Researcher: What surface does this nanobody cover on its target, dTDP-4-dehydrorhamnose 3,5-epimerase?

Target: MTEEITRTKFLQPEKKPIDGVIIHPLRVIPDERGRLMEIMRRDDPFFNGFGQVYMTTVYPGVVKAWHYHAVQVDRFTCIKGMIKAVLYDDRENSPTRGALNEIFMGEHNPCLVVIPAGVYHGWKCVGESEAYVVNVPSEPYNRTDPDEYRLDPHVGGIPYDWSRVDG

Starting nanobody: QVQLVESGGGLVQAGGSLRLSCAASGYTFSIRLRGWFRQAPGKEREGVAAMFLKIGKTLYADSVKGRFTISRDKGKNTVYLQMDSLKPEDTATYYCAADSPVGPGYSDYHWGQGTQVTVSS

Modeller: CDR2 covers the target's Y68, Y120, Y149 and L151, a largely aromatic patch. CDR1 meets the target loop around D145, while CDR3 reaches target Y54, K64, Y141 and R150. Numbering is sequential along each chain, not an antibody scheme. The structures and binding changes here are predictions, not measurements.

Researcher: What does L33Q+D99N+V102R do?

Modeller: It is predicted to bind better and becomes the working design. In CDR1, L33 only grazes the target, whereas Q33 rests against target R150 and hydrogen-bonds to its backbone. CDR3 positions 99 and 102 stay marginal. The new bond may help, but no edit is isolated.

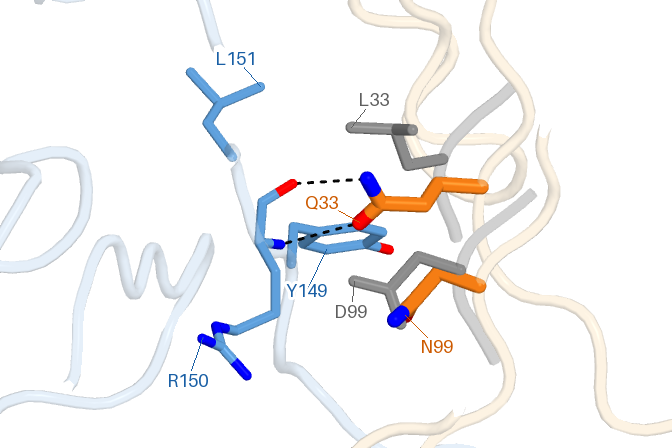
L33Q and D99N near target Y149, R150 and L151, with old side chains gray, new ones orange and target residues blue. Here and below, any dashes link polar atoms that lie close in one sampled model; only those that persist from model to model count as bonds in the text.

Researcher: How about A50N+F52E+S107P?

Modeller: It comes out far behind in the prediction. In CDR2, F52 spans target Y68, Y120, Y149 and L151, but E52 keeps only Y149. N50 brushes target R150, P107 leans on it, and the nanobody shifts, losing a backbone hydrogen bond to target V155. Burying a charge among aromatic rings is a plausible cost.

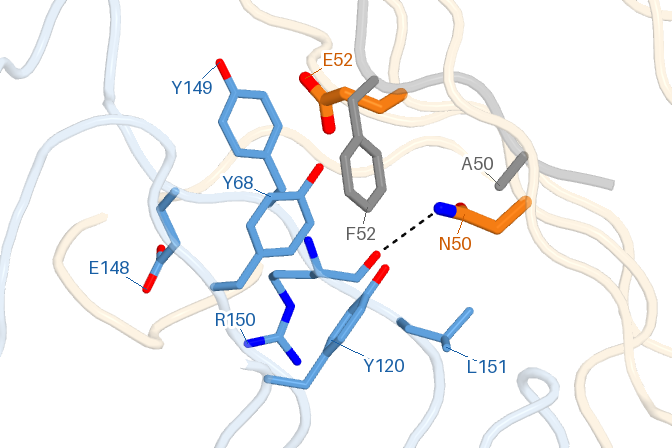
F52E and A50N with target Y68, Y120, Y149, R150 and L151.

Researcher: And Q33V?

Modeller: The prediction puts it ahead, so V33 is carried forward. Glutamine's hydrogen bond to target R150 gives way to nonpolar contact with Y149. Binder R32 also regains Y149, and binder K57 its salt bridge to target D90. A compact hydrophobic group may let its neighbours settle better.

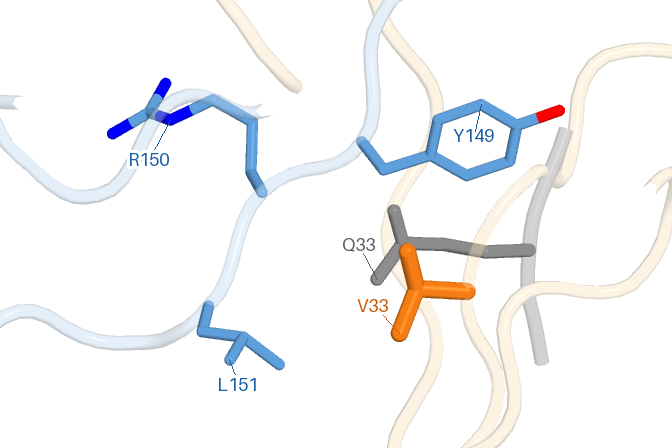
Q33V beside target Y149, R150 and L151.

Researcher: What about L59F+N99E+S107T?

Modeller: Predicted binding is about the same, so the working design stays. F59 extends beyond target L151 to V155, G157 and I158. E99 touches target R150 without asparagine's hydrogen bond, T107 remains peripheral, and binder R32 and G105 lose bonds too. Gains and losses may cancel.

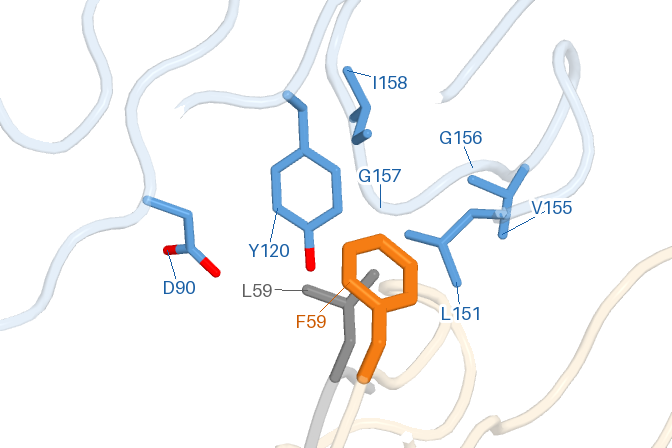
L59F with target L151, V155, G157 and I158.

Researcher: What happens with F52M?

Modeller: It comes out level in the prediction and is not kept. Methionine reaches the same target residues as phenylalanine, Y68, Y120, Y149 and L151, suggesting that a flexible nonpolar chain can stand in for the ring.

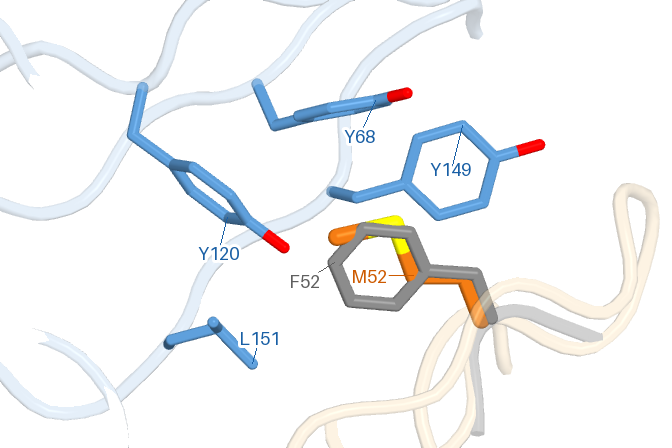
F52M among target Y68, Y120, Y149 and L151.

Researcher: And F52Y+I55Y+R102N?

Modeller: This is predicted to bind far worse. Binder F52 and I55 normally share target Y68 and Y149, while R102 skims Y141. Two tyrosines might crowd that patch, but the variant cannot be placed reliably, so its contacts offer no explanation.

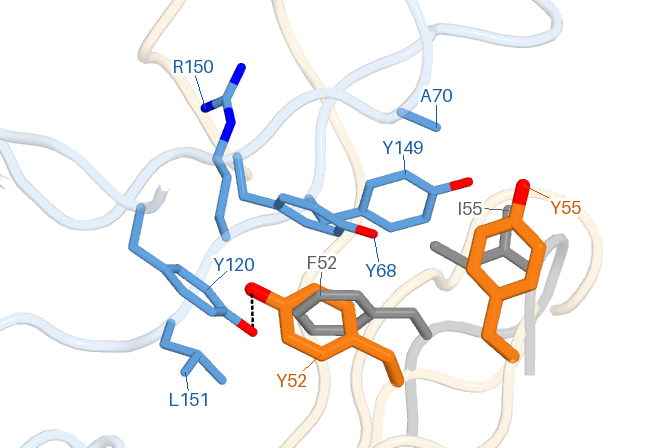
F52Y and I55Y with target Y68, A70, Y120 and Y149.

Researcher: How does F52S+K54L+Y106F fare?

Modeller: It falls far behind in the prediction, again without a dependable binding arrangement. Serine lacks F52's nonpolar bulk, leucine cannot form K54's salt bridge to target D145, and phenylalanine lacks Y106's hydroxyl for bonding to target K64. Any of these could matter.

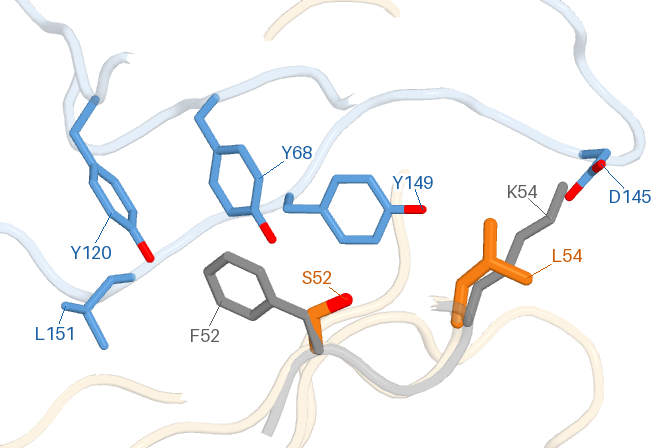
F52S and K54L with target Y68, Y120, D145 and Y149.

Researcher: What does S107G change?

Modeller: Predicted binding holds steady, and S107 stays. Either residue at this CDR3 position only brushes target R150. Binder G105 loses its backbone hydrogen bond to that arginine at no evident cost.

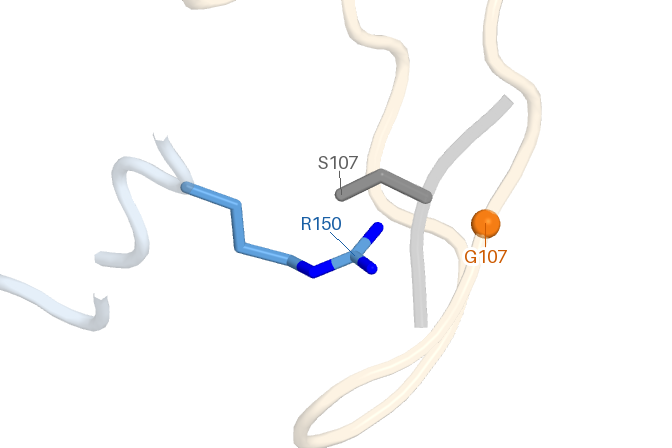
S107G beside target R150.

Researcher: And R32T, in CDR1?

Modeller: The prediction is roughly a tie, so R32 remains. Arginine forms a salt bridge with target D145 and bonds to the P146 backbone. Threonine bonds to the target's E148 backbone instead and still touches Y149, which may compensate.

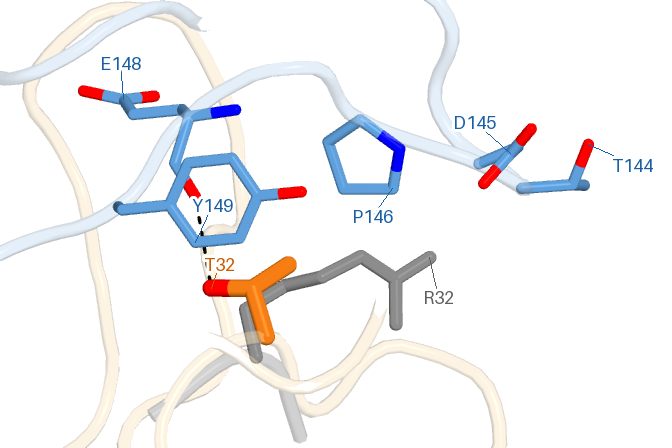
R32T with target D145, P146, E148 and Y149.

Researcher: What about F52Y alone?

Modeller: It is predicted to bind worse. Y52 gains hydrogen bonds to target Y120 and the R150 backbone but loses contact with L151, while binder N99 and G105 lose their bonds to R150. Accommodating a hydroxyl here may cost more than its bonds return.

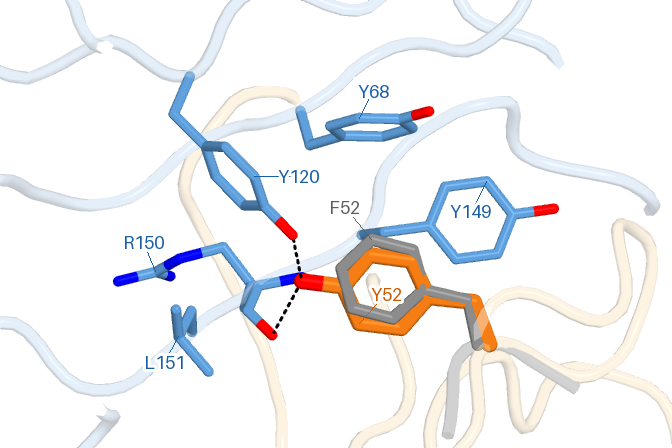
F52Y among target Y68, Y120, Y149, R150 and L151.

Researcher: And A50I+F52Y+K57R, all in CDR2?

Modeller: That trial lands far behind in the prediction. I50 makes fuller contact with target L151 as Y52 leaves it. R57 keeps the salt bridge to target D90, but loses lysine's contact with Y68 and Y120 and lies near the target's positive R97. The drop exceeds that for F52Y alone, suggesting a further cost from one or both companions.

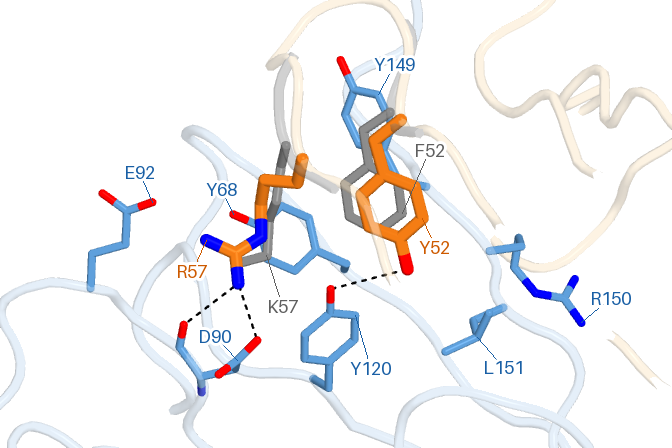
F52Y and K57R with target Y68, D90, Y120 and Y149.

Researcher: How about I55F+G103L+G105P?

Modeller: Binding is predicted to be much worse. F55 retains isoleucine's contacts with target Y68, A70 and Y149. In CDR3, L103 touches target Y141 but loses glycine's backbone bond to it, and P105 bonds to target R150 but no longer to E148. The replacements may restrict the loop's shape, though F55 could also contribute.

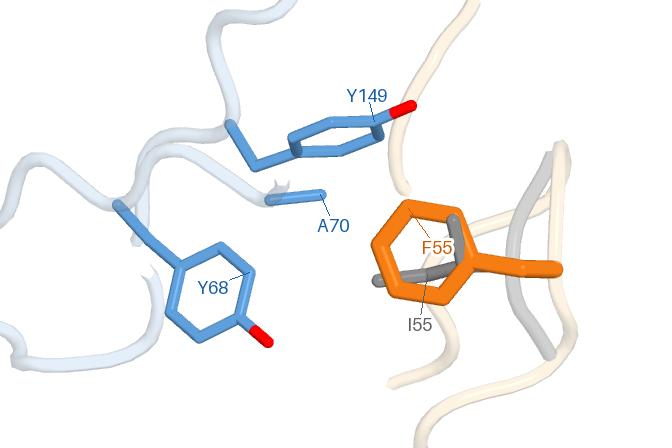
I55F beside target Y68, A70 and Y149.

Researcher: What comes of F52Y+G103I+P104V?

Modeller: It comes out far behind the working design in the prediction. Y52 again gives up target L151, I103 loses the backbone bond to target Y141, and V104 abandons proline's seat against target Y54 and Y141. Loosening CDR3 probably adds to the tyrosine's cost.

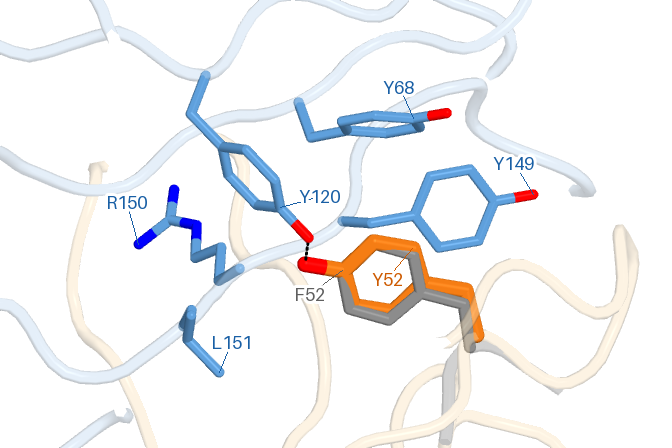
F52Y with target Y68, Y120, Y149, R150 and L151.

Researcher: And S30L+F52M+G105D?

Modeller: It is predicted to bind better, and all three edits enter the working design. In CDR1, S30 has no steady partner, whereas L30 lies against target T144 and P146. D105 trades glycine's backbone bonds for a salt bridge with target K64 and hydrogen bonds to T56 and H67. M52 keeps the target tyrosines, though not L151. Since F52M alone is neutral, the gain probably involves L30, D105 or both.

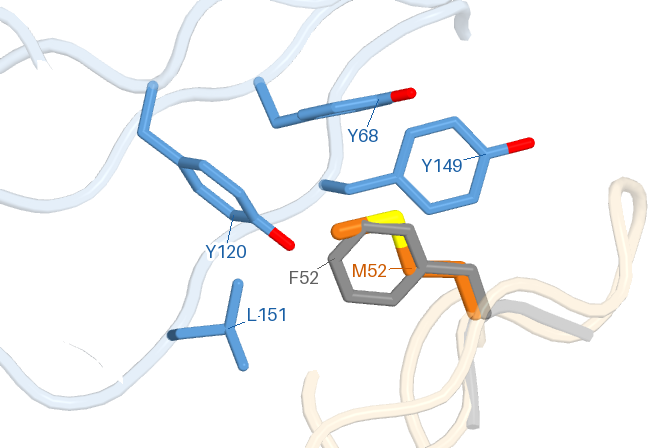
F52M with target Y68, Y120, Y149 and L151.

Researcher: What does Y109R do?

Modeller: It leaves predicted binding essentially unchanged, so Y109 stays. This CDR3 tyrosine bonds to the backbone of target D152, while arginine forms a salt bridge with the same residue, apparently an even exchange.

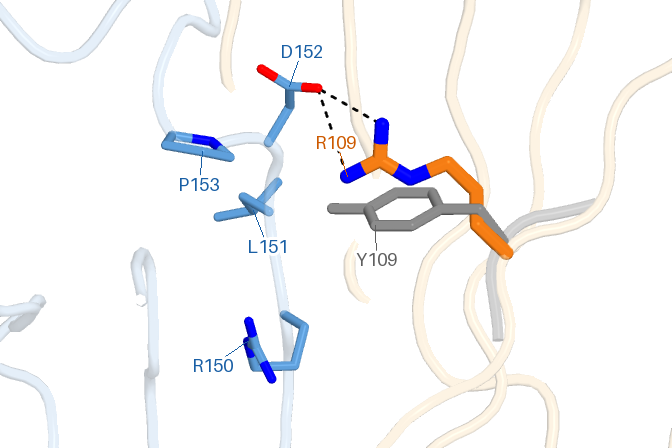
Y109R near target R150, L151, D152 and P153.

Researcher: Which design is best overall?

Modeller: The one carrying S30L+L33V+F52M+D99N+V102R+G105D, which is predicted to bind far better than the start and has a confidently modelled interface.

Its sequence: QVQLVESGGGLVQAGGSLRLSCAASGYTFLIRVRGWFRQAPGKEREGVAAMMLKIGKTLYADSVKGRFTISRDKGKNTVYLQMDSLKPEDTATYYCAANSPRGPDYSDYHWGQGTQVTVSS

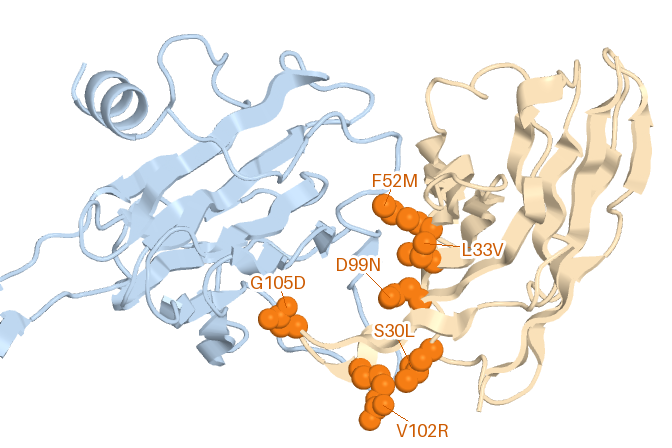
The final complex, with the target pale blue, the binder pale orange and side chains that differ from the start as orange spheres.

Researcher: What does this target want from a binder?

Modeller: The predictions favor nonpolar side chains against its tyrosine patch: phenylalanine or methionine at binder position 52, with V33 and I55 alongside. Around them, the best design pairs binder R32 and K54 with target D145, and binder K57 with target D90, although threonine also serves at 32. Leucine at 30, against target P146, and aspartate at 105, facing target K64, are favored in combination. Binder positions 107 and 109 tolerate the single edits tried.

The predictions argue against polar or charged residues at binder position 52, though only tyrosine is tested alone. They also favor keeping binder G103 and P104 against target Y141, on evidence from combined edits. An added hydrogen bond or salt bridge need not improve predicted binding when it displaces an existing contact.